A binder for this site on the Mth938-like domain-containing protein from Alphaproteobacteria has to cope with mixed chemistry. The surface is mostly helical, and its greasy isoleucine and methionine side chains share it with acidic groups, glutamines and exposed backbone. Covering the greasy parts is useful, but any polar group buried along the way loses its water and needs a new partner.

The target sequence is: MSDDQLHLPGQYAIDSYGNGGFRFADMSHKGSLLILPAAMSNWPVKDGDELIETQFTKIIEQADSIDILVLGMGDKMYIPPKPIRQMCKQAGIVIEFMSTSNAVRTYNVLLDEQRRIAAALIAIE

The starting binder is a nanobody with this sequence: DVQLQASGGGSVQAGGSLRLSCVASQNLGNNYGVGWYRQVPGSQRERVALIVWSIILYAGSVEGRFTISRDNAKNSIYLQMNNLKPEDSAVYYCRAKNGRSYWGQGTQVTVSS

Structure prediction before any mutation:
């Protein structure tokens, strides 16, 4: 059951990605992935060129627990719009944007270092 | 360095209203996220309300009763608290954030039944 209703308590390393999804914790998830301090869940965002503030509401809600947001922009490198960058700054979150492949690697390293992180990862094929 | 001074606390009966004010030492403009937090002795500080860019958030326990606002001309942040309940009793703190956090001194709110 791929599901837009994914809710997995905790943060787990990402084992693999592709085919429009991610694998972690012996599970497969189709679609983009939102990783918050409390849980991993579906991120209903398909494309990095149309990011809007409301897609980040759950990240802002947990901002007091987040130092770094790793943002995986998919296959193409889009620069997040100014409202997104400013919103993260006002919440005290350092935003690091990159391709999804690099974002997975970066997230896994930061998780292993026990950093206070969130990740928002656009799925790639 | 931003300095914040909170005021407007006091004692009120349940169902009453209070308005908290927080004055910043400098103009915050739209460069700072602003919020109100509260703390009961022995507990962690809890976020009550937040303005970050275009997003306004409230704790579930206060939604519909509290309103956060800001007046950049007066370097001020406000919390209008209506229909107060005993569980709203706490020390309230304002915060301004632009990368780094700056906190006001607390102001006590006591709601008696």
């Amino acid at each position: 059951m791929s599901d837009d209703q994914l809710h997995l308590p905790g943060q787990y390393a990402i084992d693999s990605y592709g085919n429009g999804g991610f694998r972690f914790a012996d599970m497969s998830h189709k679609g983009s992935l939102l990783i918050l301090p409390a849980a991993m869940s579906n991120w209903p965002v398909k494309d990095g060129d149309e990011l809007i503030e409301t897609q980040f509401t759950k990240i802002i809600e947990q901002a007091d627990s987040i130092d770094i947001l790793v943002l995986g922009m998919g296959d193409k490198m889009y620069i997040p719009p100014k409202p997104i960058r400013q919103m993260c700054k006002q919440a005290g979150i350092v935003i690091e944007f990159m391709s999804t492949s690099n974002a997975v690697r970066t997230y896994n390293v930061l998780l292993d270092e026990q950093r206070r992180i969130a990740a928002a990862l656009i799925a790639i094929e | 360095d931003v300095q914040l001074q909170a005021s407007g606390g006091g004692s009120v009966q349940a169902g009453g209203s209070l308005r908290l004010s927080c004055v910043a030492s400098q103009n915050l403009g739209n460069n700072y996220g602003v919020g109100w937090y509260r703390q009961v002795p022995g507990s962690q500080r809890e976020r009550v309300a937040l303005i970050v860019w275009s997003i306004i958030l409230y704790a579930g326990s206060v939604e519909g009763r509290f309103t956060i606002s800001r007046d950049n001309a007066k370097n001020s942040i406000y919390l209008q608290m209506n229909n107060l309940k005993p569980e709203d009793s706490a020390v309230y703190y304002c915060r301004a954030k632009n990368g780094r956090s700056y906190w006001g001194q607390g102001t006590q709110v006591t709601v008696s039944s």

Residues are numbered sequentially along each chain, without an antibody numbering scheme. All the structures and binding changes here are computed predictions, and none is measured.

At the start, the binder's CDR2 loop lies over the target's I60, M87 and Q90, with binder W53 reaching P83 and Q86. CDR1 touches the target's Q90, and CDR3 meets its K89, A91 and G92. Binder Y37 and R95 engage the target's D64, while binder R47 hydrogen-bonds to the backbone of target E61. Each variant is made from the current lead, initially this design, and compared with it.

What does N31T do in CDR1? The binder's N31 only grazes the target's Q86 and Q90. The variant is predicted to bind more weakly, and the model cannot place it on the target with confidence. Threonine branches close to the backbone and may suit this loop less well than asparagine, though such faint contacts explain little.

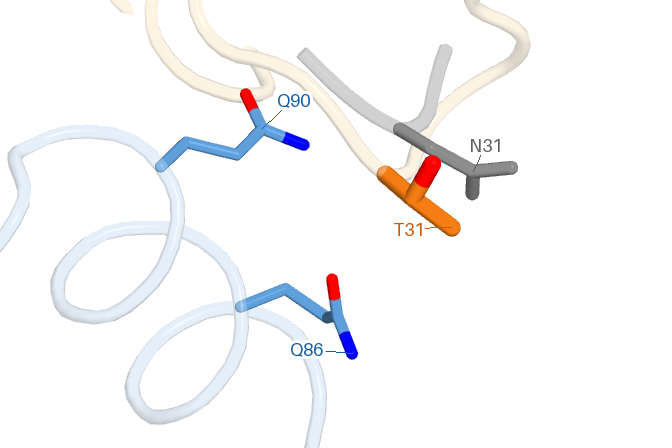
N31T beside target Q86 and Q90, with the old side chain in gray, the new one in orange and target residues in blue. Throughout, dashed lines are the polar contacts of just the one model drawn; some don't hold up in repeat predictions, and the text doesn't count them.

How does V52S fare in CDR2? The binder's valine rests against the target's I60, M87 and Q90. This change is predicted to be damaging. No reliable pose emerges, but a plausible cost is putting a hydroxyl, which needs a hydrogen-bond partner, next to greasy side chains.

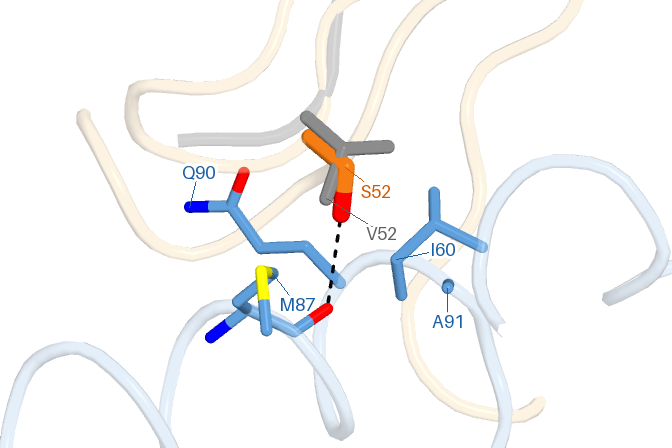
V52S with target I60, M87, Q90 and A91.

What about Y32N? The binder's Y32, in CDR1, makes only slight contact with the target's Q90. Predicted binding is much weaker, and the variant's position on the target is uncertain. So small a contact cannot account for that, and the ring may instead support the binder's own loops.

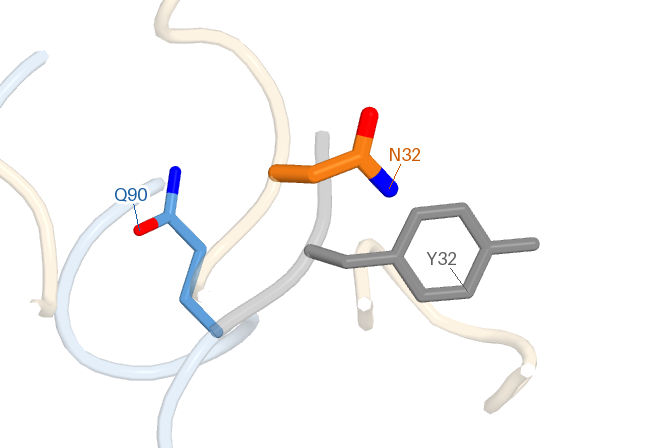
Y32N near target Q90.

What happens with N30W? The binder's N30 hydrogen-bonds through its backbone to the target's Q90. The variant is predicted to bind more weakly, with no dependable bound structure. Tryptophan has the same backbone atoms, but its bulky ring may disturb the loop that presents them.

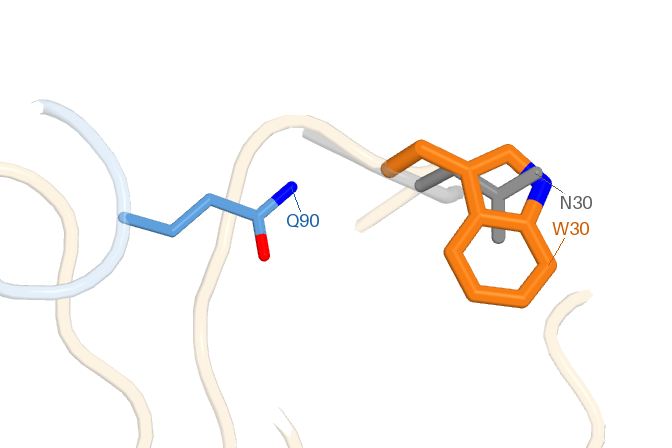
N30W beside target Q90.

Does the extra methylene of N98Q matter? In CDR3, the binder's N98 leans on the target's K89. Lengthening it is predicted to be damaging, and the complex is no longer confidently modelled. The amide survives, so its reach or the loop's shape may be at issue.

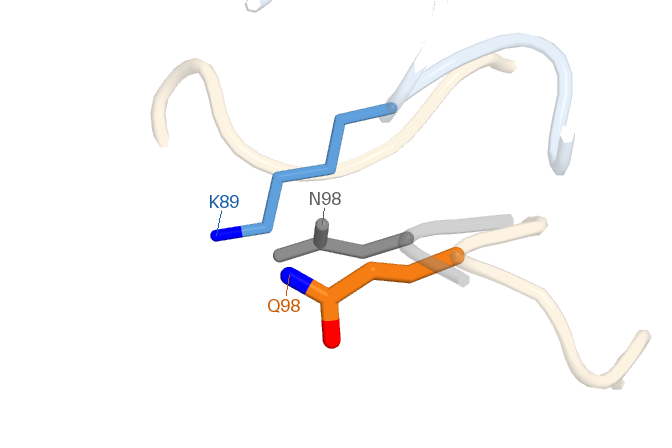
N98Q next to target K89.

How does Y32I compare with the current lead? It replaces the binder tyrosine that brushes the target's Q90 with a branched hydrocarbon. This variant is predicted to bind far more weakly and has no convincing pose. Greasiness alone apparently cannot stand in for tyrosine.

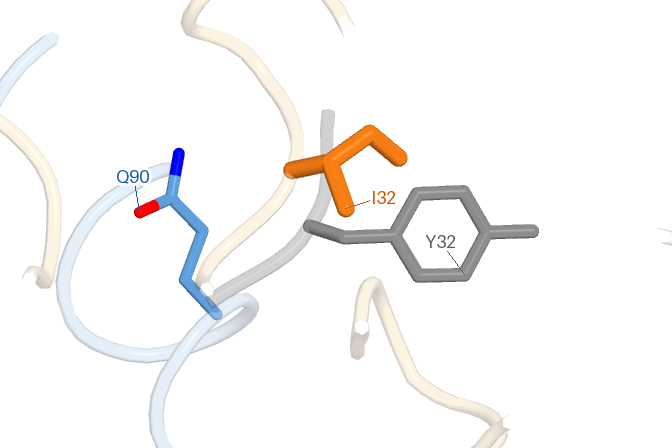
Y32I near target Q90.

What does adding a side chain with G33L do? The binder's G33, in CDR1, lies just within reach of the target's Q90. The change is predicted to be severely damaging, leaving the binding arrangement unresolved. Glycine fits tight spaces and allows unusual backbone angles, and leucine could fail on either count.

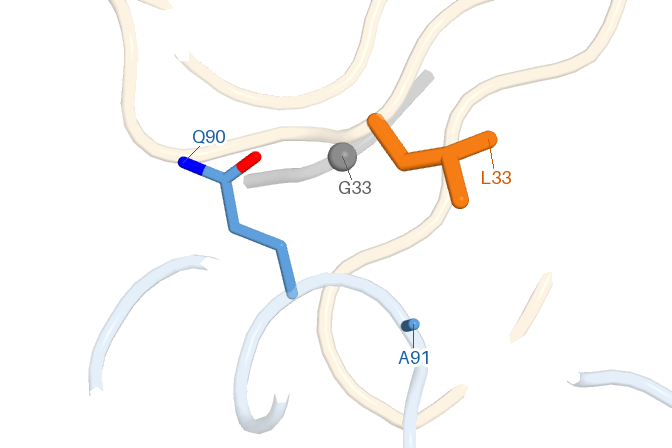
G33L with target Q90 and A91.

And V52Q? Here glutamine replaces the binder valine that meets the target's I60, M87 and Q90. Much weaker binding is predicted, a larger setback than with serine. There is no trustworthy pose to inspect, but being both longer and more polar probably counts against glutamine here.

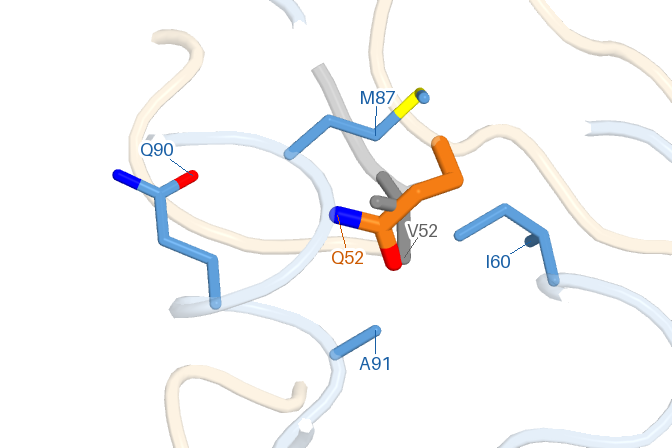
V52Q with target I60, M87, Q90 and A91.

What follows from the negative charge of Y32D? The original binder tyrosine has only its glancing contact with the target's Q90. Aspartate is predicted to be highly damaging, and its complex is uncertain. Polar, greasy and charged replacements all do badly, which suggests that the ring itself matters.

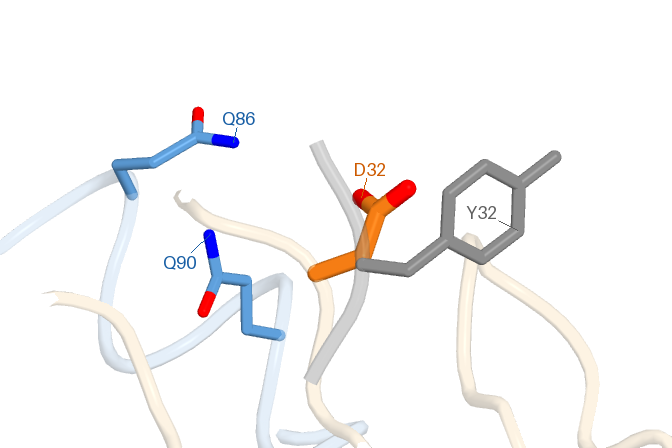
Y32D laid onto the earlier design's pose, with target Q86 and Q90.

How does the pair G33N+K97Y behave? The binder's G33 skims the target's Q90, while its K97, in CDR3, touches target A91 and G92 and hydrogen-bonds to the A91 backbone. The variant is predicted to bind far more weakly, without a clear pose. Losing the glycine, the lysine or both could be responsible.

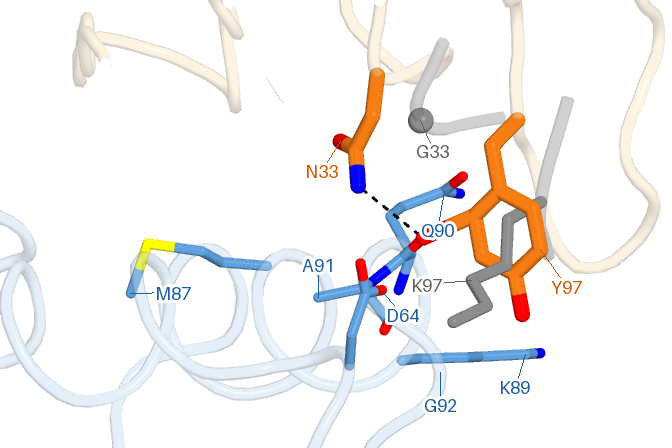
G33N+K97Y with target D64, M87, K89, Q90, A91 and G92.

What about G33Q+K97I? Again the changes replace the binder's glycine near target Q90 and its lysine against target A91 and G92. Together they are predicted to be very damaging, and the model settles on no reliable complex. Glutamine adds bulk and isoleucine cannot make lysine's side-chain hydrogen bonds, but their effects cannot be separated.

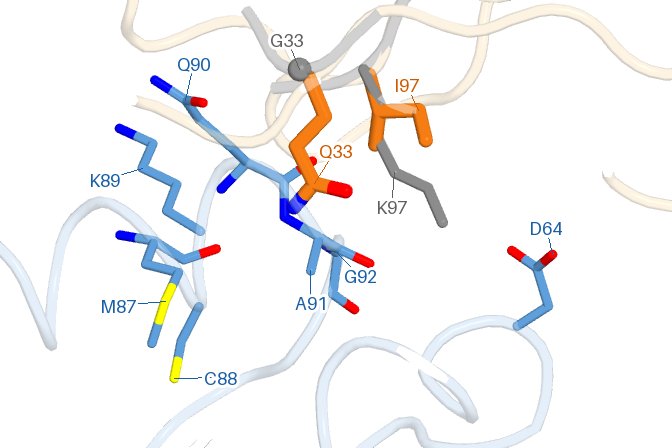
G33Q+K97I laid onto the earlier design's pose, with target D64, M87, C88, K89, Q90, A91 and G92.

What does G33V do by itself? It puts a compact, branched side chain on the binder where glycine just reaches the target's Q90. Predicted binding is again far weaker, and the placement is doubtful. As with leucine, the likely explanation is that this position needs glycine's size or flexibility.

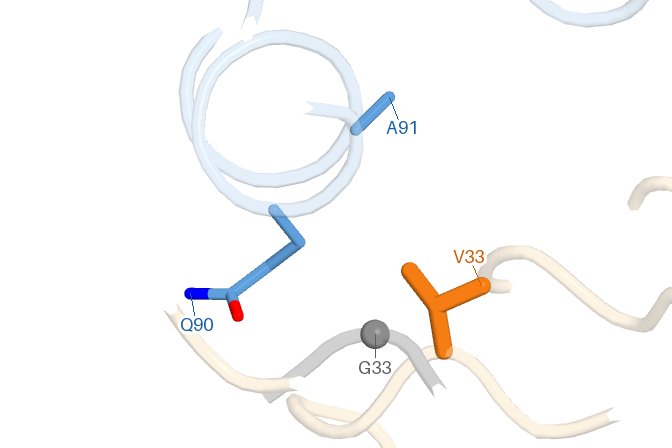
G33V with target Q90 and A91.

How does N30D+V52A fare? The binder's N30 makes a backbone hydrogen bond to the target's Q90, and its V52 sits against target I60, M87 and Q90. This variant is predicted to bind more tightly and becomes the current lead.

The backbone of D30 bonds to both Q86 and Q90 of the target, while A52 nestles against target Q90 and A91. Other contacts shift too. Binder N31 and S54 gain hydrogen bonds to target K89 and E53, respectively, and binder W53 trades contact with target E53 for contact with Q90. Binder N98 and G99 let go of target K89. A smaller nonpolar residue at position 52 may let the loops settle differently, but neither change is tested alone, so the credit belongs to the pair.

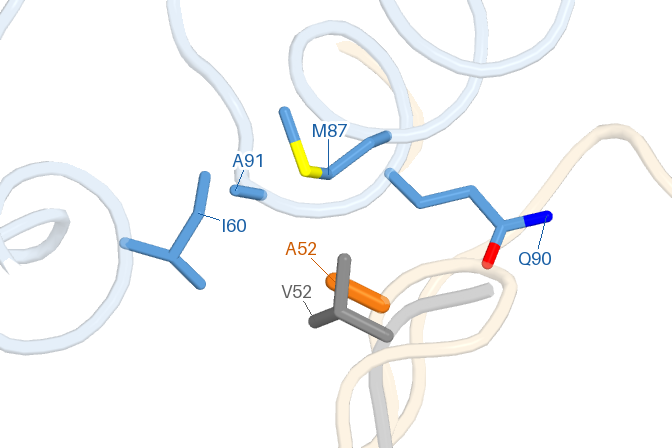
V52A with target I60, M87, Q90 and A91.

What does I55N do to this lead? The binder's I55, in CDR2, now contacts the target's E53 and M87. The change is predicted to be strongly damaging. N55 keeps only the M87 contact, binder Y37 loses its hold on target D64, and binder N31 loses its bond to target K89. New hydrogen bonds from binder G33 to target Q90 and from binder N98 to target K89 do not compensate. A short polar amide is probably a poor cover for this greasy patch.

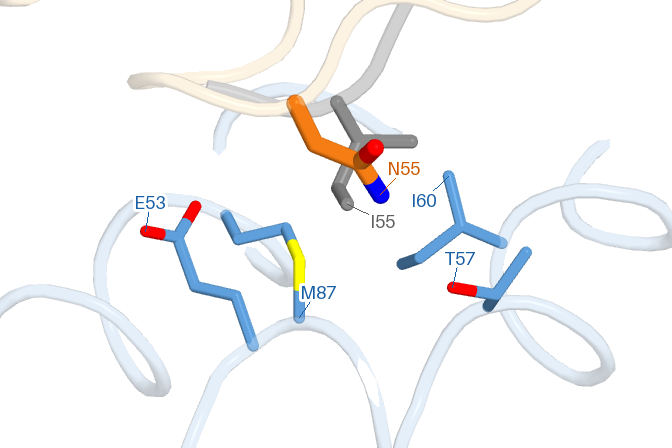
I55N with target E53, T57, I60 and M87.

And I55M at the same position? It replaces the binder isoleucine touching target E53 and M87 with a longer, unbranched side chain. Tighter binding is predicted, so this becomes the current lead. M55 keeps those contacts and also reaches the target's T57 and I60. Its flexible, nonpolar chain seems to spread across the patch better than isoleucine can.

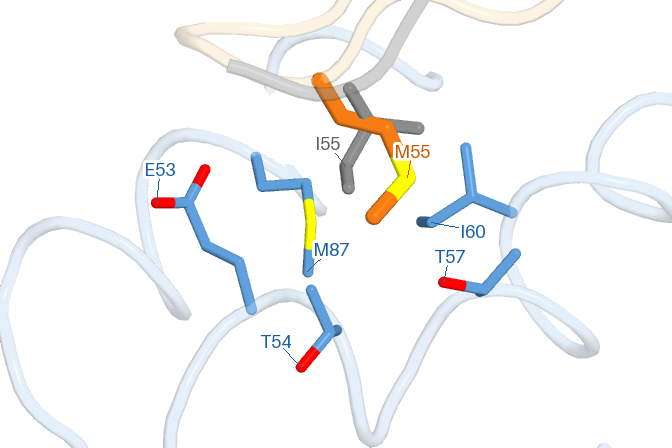
I55M with target E53, T54, T57, I60 and M87.

What is the effect of A52I? In the current lead, the binder's A52 tucks against the target's Q90 and A91. The variant is predicted to bind much more weakly. I52 touches target I60, M87 and Q90, as valine did, and binder G99 regains its backbone bond to target K89. However, binder D30 and R47 lose hydrogen bonds to target Q86 and I60, respectively, and binder Y37 no longer rests against target D64. The extra bulk probably nudges the binder out of position, so alanine stays.

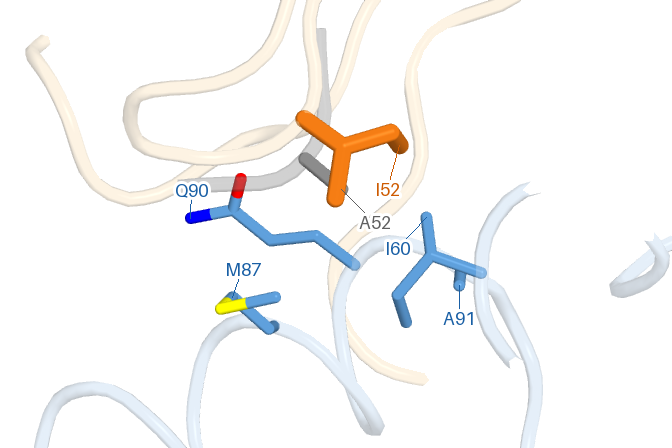
A52I with target I60, M87, Q90 and A91.

Does it matter which positive residue is used, as in K97R? In the current lead, the binder's K97 contacts only the target's G92. The change is predicted to be advantageous and joins the lead. R97 forms a salt bridge with target D64, hydrogen-bonds to the backbone of target A91, and lies against A91 and G92. Binder S54 adds a backbone bond to target E53, while binder D30 loses target Q86 and binder A52 loses target A91. Arginine's long reach and broad, charged tip probably let it serve the acid and the backbone at once.

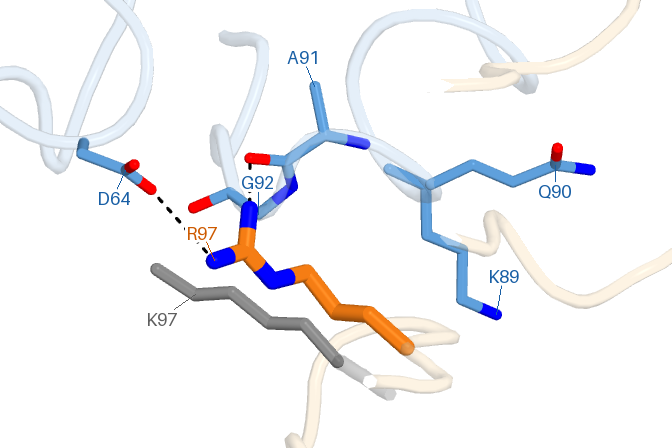
K97R with target D64, K89, Q90, A91 and G92.

What happens with R97Y? The binder's arginine links the target's D64 with its A91 and G92. Tyrosine is predicted to bind far more weakly in its place. The ring lies against target K89, Q90 and G92, and binder A52 recovers contact with target A91, but position 97 loses its salt bridge and its hydrogen bond. Surface contact apparently cannot replace those polar interactions.

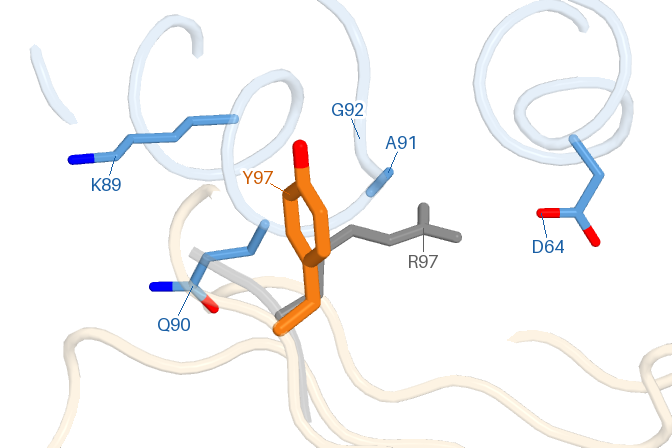
R97Y with target D64, K89, Q90, A91 and G92.

The best design overall carries N30D+V52A+I55M+K97R. It is predicted to bind far more tightly than the starting nanobody, and its interface is modelled with confidence.

Its sequence is: DVQLQASGGGSVQAGGSLRLSCVASQNLGDNYGVGWYRQVPGSQRERVALIAWSMILYAGSVEGRFTISRDNAKNSIYLQMNNLKPEDSAVYYCRARNGRSYWGQGTQVTVSS

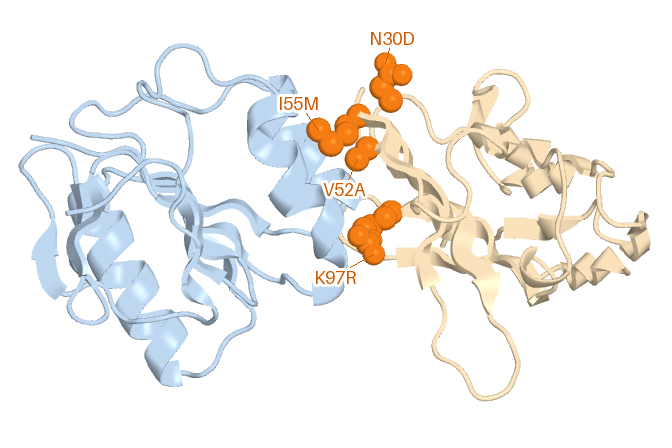
The whole final complex, with the target in pale blue, the binder in pale orange and the side chains that differ from the start as orange spheres.

Against this target, the predictions favor nonpolar cover for the helical patch and polar partners around it. At binder position 55, a long, flexible methionine spans target E53, T57, I60 and M87, flanked by binder W53 over target P83, Q86 and M87 and binder L57 over target I60 and E61. Position 52 seems best kept small and nonpolar, with the caveat that alanine arrives together with D30.

The target's D64 is best met with positive charge, from binder R95 and R97, alongside a hydrogen bond from Y37. Target Q90 bonds to the backbones of binder D30, G33 and W53, while binder S54 serves target E53 and binder R47 the backbone of target I60 and E61.

The predictions also favor keeping the binder's Y32 and G33, although both start with little target contact, and retaining N31 and N98. They argue against a bulky ring at position 30, polar or large side chains at 52, a short polar one at 55, and trading the charge at 97 for an aromatic ring.